The target is a ketohydroxyglutarate aldolase from Actinomycetota, or possibly one domain of it. Its site spans several strands, nearby loops and part of a helix.

Target sequence: MTHVSVTVDDGHLAALDGVVEGLRARGMQVDQVLDGLGIITGSVPPDAAGGLAAVAGVASVDEQLGVQLPPPDAPVQ

Starting antibody Fv: VH: EVQLVESGGGLVQPGGSLRLSCAASGFTVSDDIMHWVRQAPGKGLEWVAYIIASINIADYADSVKGRFTISADTSKNTAYLQMNSLRAEDTAVYYCARTKIPPGRNKLKGMDYWGQGTLVTVSS VL: DIQMTQSPSSLSASVGDRVTITCRASQDIRKYLAWYQQKPGKAPKLLIYSASSLESGVPSRFSGSGSGTDFTLTISSLQPEDFATYYCQQNYGRIFTFGQGTKVEIK

Predicted complex (target, then binder):
Amino acid sequence: MTHVSVTVDDGHLAALDGVVEGLRARGMQVDQVLDGLGIITGSVPPDAAGGLAAVAGVASVDEQLGVQLPPPDAPVQ
Amino acid sequence: EVQLVESGGGLVQPGGSLRLSCAASGFTVSDDIMHWVRQAPGKGLEWVAYIIASINIADYADSVKGRFTISADTSKNTAYLQMNSLRAEDTAVYYCARTKIPPGRNKLKGMDYWGQGTLVTVSS
Amino acid sequence: DIQMTQSPSSLSASVGDRVTITCRASQDIRKYLAWYQQKPGKAPKLLIYSASSLESGVPSRFSGSGSGTDFTLTISSLQPEDFATYYCQQNYGRIFTFGQGTKVEIK
């Protein structure tokens, strides 16, 4: 399970229940709904996270990785 | 007991930079929403920015976008406002404030705790 | 951007009077509105959130009402300690906006 935060577009701020139901239908376990701000947090199987952006009312999806390692220094050669 | 203490204000020339600090106690900065709100002398309140450190989301008023950056350091339980390219109209008392994030699905309760403010003066 | 317009800009009232302050949003913000009190030289204090919910420790003479675009803060019986400036603030979406303030003077 990957922890995600979903930002709702301004047009769906009054319809958060519908957005929550759409996210759940795509496999998201919803933990928090920040009413007013239009931010929904929770967890989803890693292979389903990309499908959340297709839910009506979703403006963006941000994945929260457990440990964020810096990318390897890329002096290839 | 919840307390917020701002510091880092002062006199700076236009085009200069300052970093404001908001030291928090009585709660964990990353659990809630941290705001900066400013008030120019004799004027009303203007919201500047917020950060939700737990989910790495921040937003800014249009008047400061591209010039100001809000951040948080959870190891010091402190929020910051980095102010660059300062202008005379940025002269104000800067308050930090907290909005509690309730568990589950509850309404946000507004900015329930405020610091006492730190004065930033931008003048030649 | 959502603009918040308060009315009146200032008022004078006697102790015991009922005082009403209005706030109008430039678009529908449902009930996502808070009211704050600020005394000279002090930080603002939250009074009302979600248009009508009274913050803990705030006297019951304060009440809020409204939804959509028109909101009201009422002080049912003005007390000497209510001499202050009052601000409304919308929190609908990701950009927050304060009204310009209403100064309440006690005669």
């Amino acid at each position: 399970m990957t922890h995600v935060s979903v930002t709702v577009d301004d047009g769906h701020l009054a319809a958060l229940d519908g957005v929550v139901e759409g996210l759940r239908a795509r496999g998201m376990q919803v933990d928090q709904v920040l009413d007013g701000l239009g931010i929904i947090t929770g967890s989803v199987p890693p292979d389903a996270a990309g499908g959340l952006a297709a839910v009506a009312g979703v403006a963006s999806v941000d994945e929260q990785l457990g440990v964020q390692l810096p990318p390897p220094d890329a002096p290839v050669q | 007991e919840v307390q917020l203490v701002e510091s880092g204000g002062g006199l700076v020339q236009p085009g200069g930079s300052l970093r404001l600090s908001c030291a928090a106690s009585g709660f964990t900065v990353s659990d809630d929403i941290m705001h900066w709100v400013r008030q120019a002398p004799g004027k009303g309140l203007e919201w500047v920015a917020y950060i939700i450190a737990s989910i790495n989301i921040a937003d800014y008023a249009d008047s400061v976008k591209g010039r100001f950056t809000i951040s948080a350091d959870t190891s010091k339980n402190t929020a910051y406002l980095q102010m660059n390219s300062l202008r005379a109209e940025d002269t104000a008392v800067y308050y930090c404030a907290r909005t509690k994030i309730p568990p589950g699905r509850n309404k946000l309760k507004g900015m329930d705790y405020w610091g006492q403010g730190t004065l930033v003066t931008v003048s030649s | 951007d959502i603009q918040m317009t308060q009315s009146p800009s200032s008022l004078s009232a006697s102790v015991g009077d009922r005082v009403t302050i209005t706030c109008r949003a430039s678009q529908d913000i449902r009930k996502y509105l808070a009211w704050y009190q600020q005394k000279p030289g002090k930080a603002p204090k939250l009074l009302i959130y979600s248009a009508s919910s009274l913050e803990s420790g705030v006297p019951s003479r304060f009440s809020g009402s409204g939804s959509g675009t028109d909101f009201t803060l009422t002080i049912s019986s003005l007390q000497p300690e209510d001499f202050a400036t009052y601000y409304c603030q919308q929190n609908y979406g990701r950009i927050f906006t304060f009204g310009q303030g209403t100064k309440v003077e006690i005669k």

Binder residues are marked HC or LC for the heavy or light chain, unmarked residues belong to the target, and numbering runs sequentially along each chain. Every structure and effect described here is predicted, and none has been measured.

At the centre of the site, the strand from D31 to L34 turns through D35, G36 and L37 into the strand carrying G38, I39 and T41. Around it lie S5, T7, V8, D10, L13, A14, L16, D17 and Q64. The starting Fv is the first incumbent, the design on which each change is made and against which it is judged.

Trial 1 makes the change LC N91A in CDR-L3, and the predicted bond with the target is about as strong as in the incumbent. The asparagine only grazes G36, and the alanine grazes G36 and L37. The amide appears to add little at this turn, and the change is not kept.

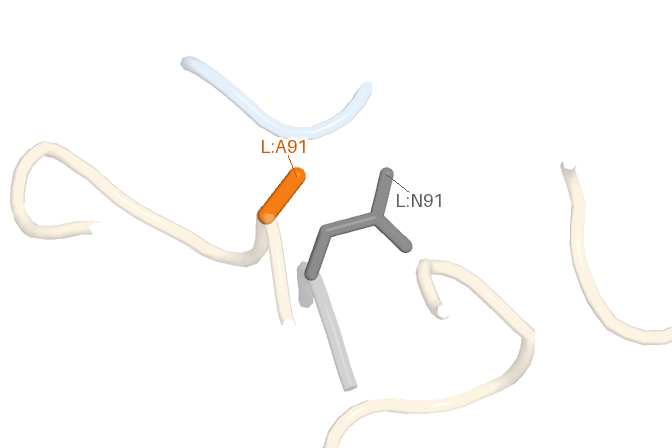
LC N91A is shown with the old side chain gray and the new one orange, while target residues, blue in these close-ups, are here too distant to be drawn. Throughout, dashed lines are the polar contacts of just the one model drawn; the text follows the consensus of the predictions, so the two can differ.

In trial 2, with HC I55T in CDR-H2, the modelled interaction is preserved. The isoleucine rests against S5 and T41, whereas the smaller, more polar threonine instead hydrogen-bonds to Q64 through its own backbone. LC R94 also settles against L37. These gains may offset the lost packing, and the incumbent stays.

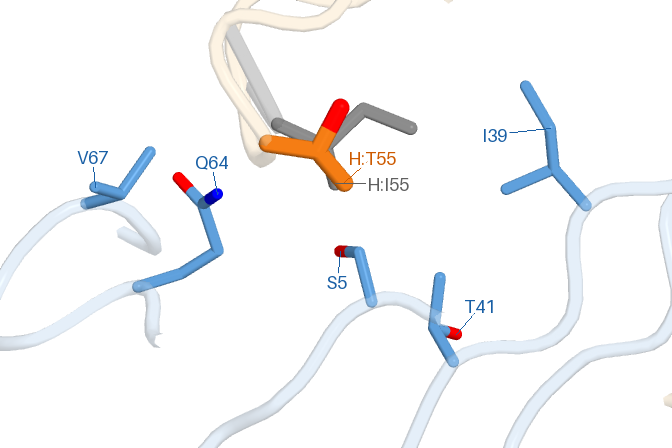
HC I55T is shown with target residues S5, I39, T41, Q64 and V67.

When trial 3 introduces LC G93E, binding is predicted to weaken. This CDR-L3 glycine makes a backbone-to-backbone hydrogen bond with G36. The variant cannot be placed reliably, so its contacts are unknown. A close approach between main chains may leave little room for glutamate, or may need a conformation that glycine adopts more easily. Glycine is retained.

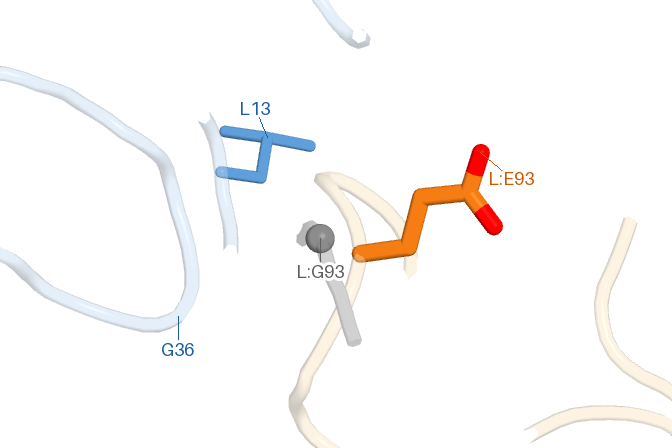
LC G93E is shown with target residues L13 and G36.

Trial 4 tests HC Y50D, and the computed bond with the target is weaker than in the incumbent. The CDR-H2 tyrosine lies against L37, as do HC L108 and LC F96. No dependable pose emerges with aspartate, but a short, charged side chain is probably a poor substitute for an aromatic ring covering a leucine. The change is dropped.

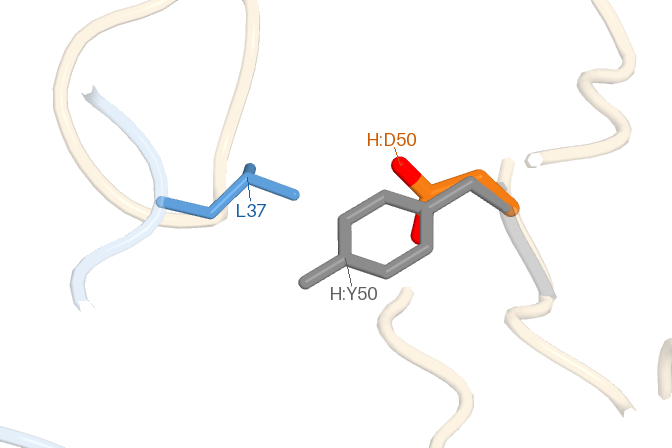
HC Y50D is shown beside target residue L37, with the variant laid onto the earlier design's pose.

In trial 5, the HC R105K variant keeps the predicted interaction at about the same level. The CDR-H3 arginine forms a salt bridge with D17 and leans on V33. Lysine keeps the positive charge and the V33 contact but loses the bridge, which suggests that this ion pair contributes little here. The incumbent keeps its arginine.

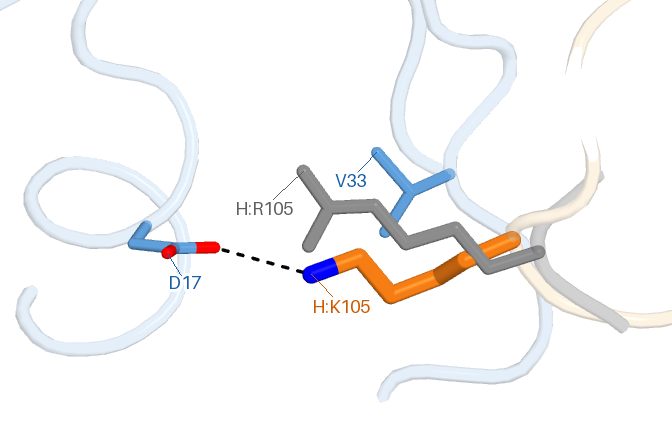
HC R105K is shown with target residues D17 and V33, with the old binder laid onto the new pose.

When trial 6 puts HC I52E into CDR-H2, binding is expected to weaken sharply. The isoleucine makes only light contact with L34, L37 and I39, but together these form a hydrophobic patch. The variant has no trustworthy pose. A likely explanation is the cost of drawing a carboxylate out of water and against nonpolar side chains. The change is discarded.

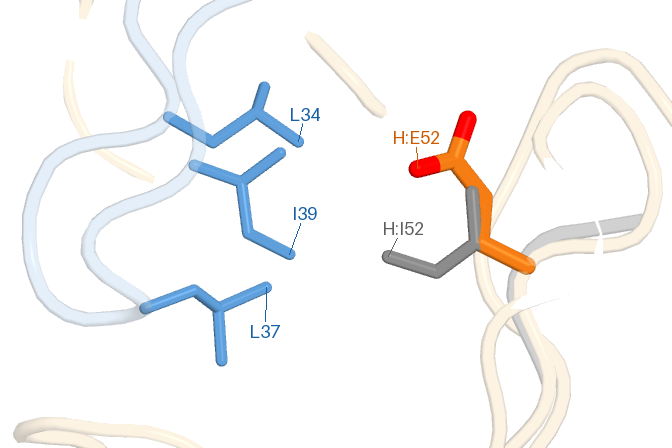
HC I52E is shown with target residues L34, L37 and I39, with the variant laid onto the earlier design's pose.

Trial 7 tries HC I52R at the same position, and the predicted bond is far weaker than in the incumbent. Again the light contacts with L34, L37 and I39 give way to a complex that cannot be modelled with confidence. Since both charges fare badly, the problem seems to be the loss of a fitting nonpolar side chain. Isoleucine stays.

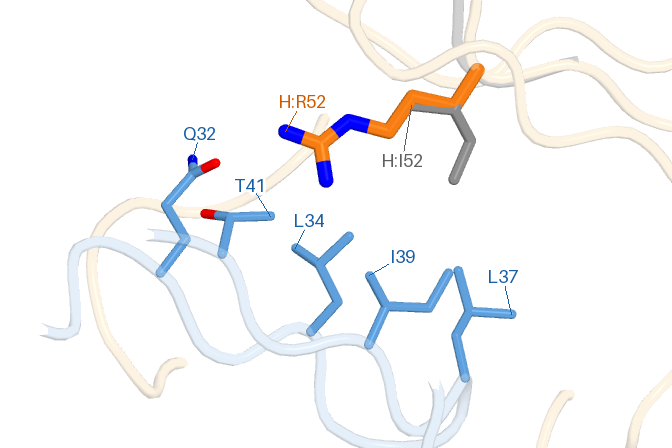
HC I52R is shown with target residues Q32, L34, L37, I39 and T41, with the variant laid onto the earlier design's pose.

In trial 8, with LC Y92F in CDR-L3, the computed interaction is maintained. Tyrosine sits against L13, and phenylalanine keeps that contact while also reaching A14. The ring common to both probably does the work on this nonpolar loop surface, with the hydroxyl dispensable. The incumbent is unchanged.

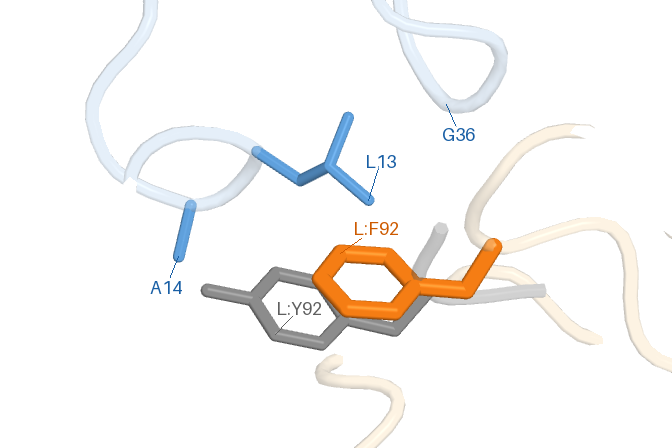
LC Y92F is shown with target residues L13, A14 and G36.

When trial 9 introduces HC P102W into CDR-H3, binding is predicted to improve greatly. Proline only brushes Q32, whereas the tryptophan hydrogen-bonds to it through its own backbone. Further along the loop, HC N106 gains backbone-to-backbone hydrogen bonds with V33 and D35 and comes to rest against L34.

Proline restricts the main chain and has no amide hydrogen to donate, so replacing it may free the loop to pair with the target's strand. No other residue is tried here, which leaves open how much comes from adding the indole and how much from removing proline. HC P102W is carried forward in the new incumbent.

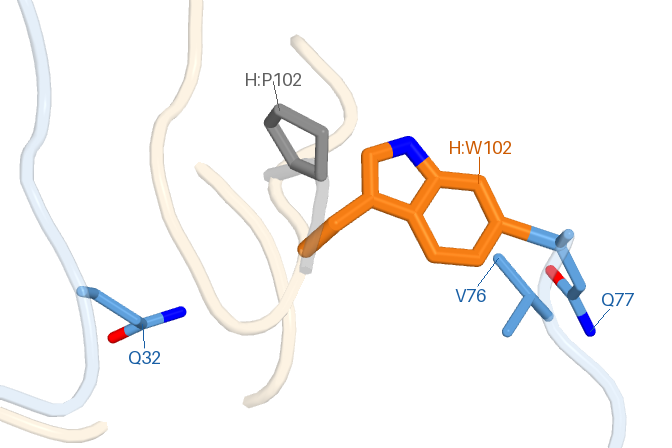
HC P102W is shown with target residues Q32, V76 and Q77, with the old binder laid onto the new pose.

Trial 10 repeats HC I52E on this background, and the modelled bond is far weaker than in the incumbent. Glutamate skims Q32 and L34 and no longer reaches L37 or I39. Elsewhere, LC Y32 gains a hydrogen bond to D35. LC R94 trades its T7 hydrogen bond and I39 packing for a hydrogen bond to the V8 backbone and a salt bridge with D10. These polar gains apparently cannot pay for a charge beside the hydrophobic patch, and the change is not kept.

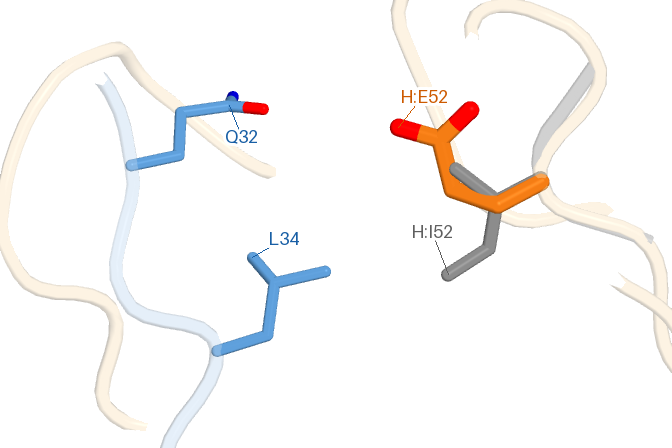
HC I52E is shown with target residues Q32 and L34, with the old binder laid onto the new pose.

In trial 11, with HC I57R in CDR-H2, the predicted interaction is strengthened. Arginine retains the isoleucine's packing against I39 and adds a hydrogen bond to T7. Its aliphatic stem and polar tip seem to suit a spot where nonpolar and hydroxyl-bearing strand residues meet.

LC R94 also shifts, now lying against T7 instead of hydrogen-bonding to it, and gaining a hydrogen bond to the V8 backbone and a salt bridge with D10. The benefit may therefore come partly through this neighbour. HC I57R joins HC P102W in the incumbent.

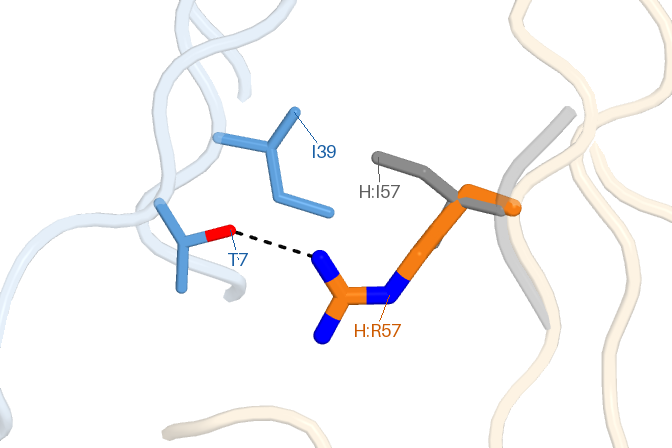
HC I57R is shown with target residues T7 and I39, with the old binder laid onto the new pose.

When trial 12 introduces HC P103S, binding is expected to stay about the same. Proline and serine alike make only glancing contact with D31 and Q32. Unlike the change next door in CDR-H3, this one yields no new hydrogen bond, so removing a proline does not seem to help everywhere in the loop. It is not adopted.

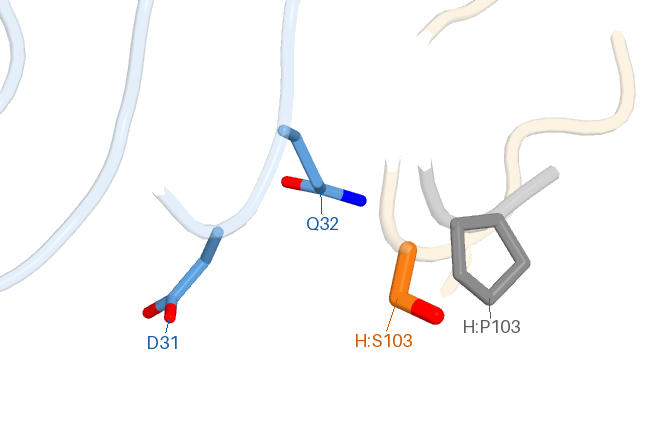
HC P103S is shown with target residues D31 and Q32.

Trial 13 makes the change LC R94T in CDR-L3, and the computed bond is weaker than in the incumbent. The arginine lies along T7, L37 and I39, hydrogen-bonds to the backbones of V8, L37 and G38, and forms a salt bridge with D10. Threonine retains only a faint contact with L37. It presumably lacks the reach, charge and hydrogen-bond donors to hold this network together, and arginine stays.

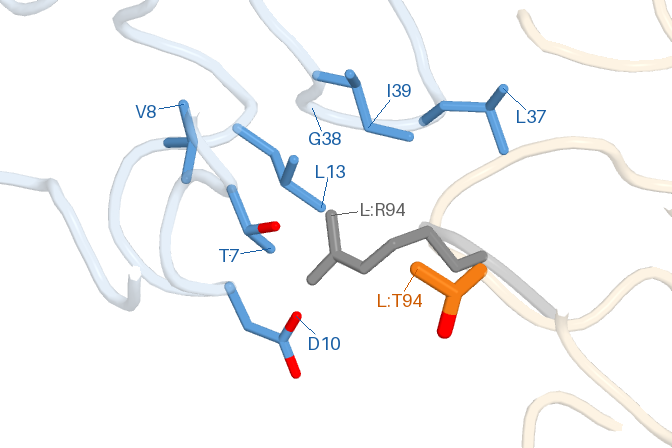
LC R94T is shown with target residues T7, V8, D10, L13, L37, G38 and I39.

In trial 14, with HC T28G in CDR-H1, the modelled interaction is preserved. Neither threonine nor glycine makes lasting contact with the target. The position appears to lie outside the working interface, and the incumbent stands.

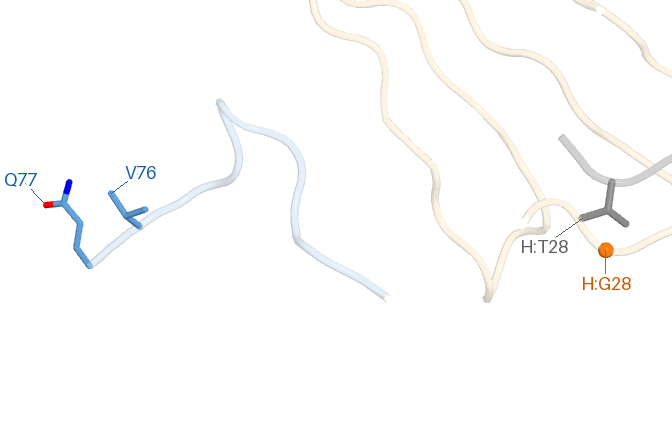
HC T28G is shown with target residues V76 and Q77.

When trial 15 puts LC R30N into CDR-L1, predicted binding stays about the same. In the incumbent the arginine rests on A14, without the hydrogen bond to the L13 backbone that it makes in the starting Fv. The shorter asparagine hardly reaches A14, so this packing seems to be worth little. The change is not carried forward.

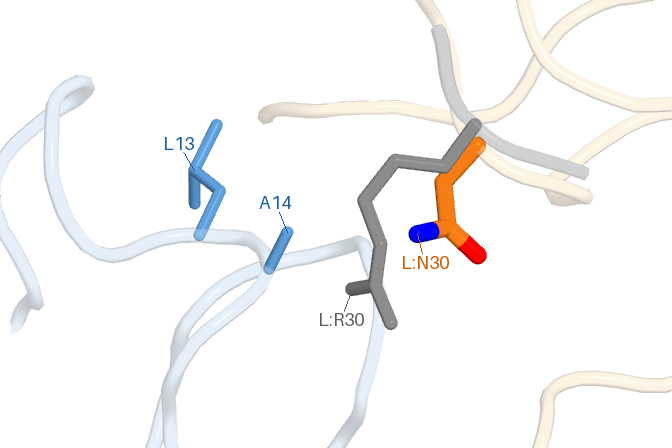
LC R30N is shown with target residues L13 and A14.

Trial 16 tests HC I52T, and the predicted bond with the target is far weaker than in the incumbent. Threonine loses the light contacts with L34, L37 and I39 and makes no stable ones in their place. It is uncharged and branched like isoleucine, so charge alone cannot explain the results at this position. Nonpolar bulk is the likelier requirement, perhaps also to support the surrounding loops, since such slight contacts do not account for so large an effect. Isoleucine is retained.

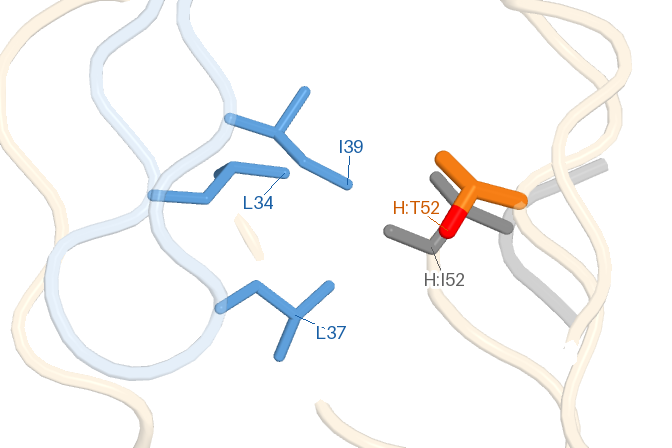
HC I52T is shown with target residues L34, L37 and I39.

The best design overall carries HC P102W and HC I57R. It is predicted to bind far better than the starting Fv, and its interface is modelled with confidence.

Final design: VH: EVQLVESGGGLVQPGGSLRLSCAASGFTVSDDIMHWVRQAPGKGLEWVAYIIASINRADYADSVKGRFTISADTSKNTAYLQMNSLRAEDTAVYYCARTKIWPGRNKLKGMDYWGQGTLVTVSS VL: DIQMTQSPSSLSASVGDRVTITCRASQDIRKYLAWYQQKPGKAPKLLIYSASSLESGVPSRFSGSGSGTDFTLTISSLQPEDFATYYCQQNYGRIFTFGQGTKVEIK

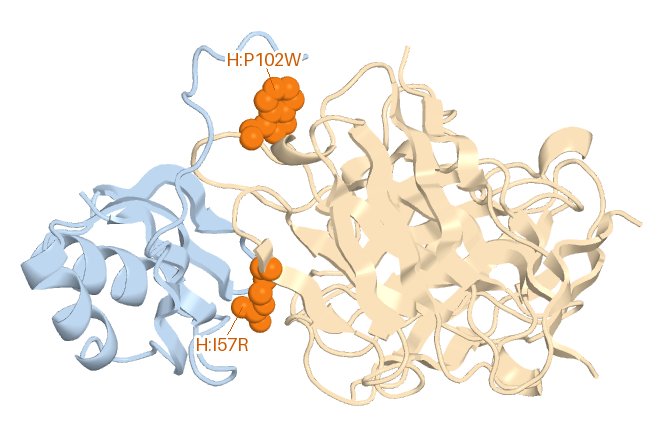
The whole final complex is shown with the target pale blue, the binder pale orange and the side chains changed by HC I57R and HC P102W as orange spheres.

The predictions favor a binder that meets L34, L37 and I39 with nonpolar side chains and surrounds them with hydrogen bonds, many to the target's backbone. For the nonpolar part, that means isoleucine at HC 52 and an aromatic ring at HC 50, alongside the untested HC L108 and LC F96. For the polar part, they favor tryptophan over proline at HC 102, with the backbones of HC G104 and HC N106 pairing along D31, V33 and D35. They also favor glycine at LC 93 against G36, arginine at HC 57 spanning I39 and T7, and arginine at LC 94 reaching D10 and the nearby backbone.

There appears to be latitude at HC 28, 55, 103 and 105 and at LC 30, 91 and 92, though each is tested with only one substitute. The changes to avoid, by these predictions, are an acidic residue at HC 50 or LC 93, a short side chain at LC 94 and, above all, a charged or small polar residue at HC 52.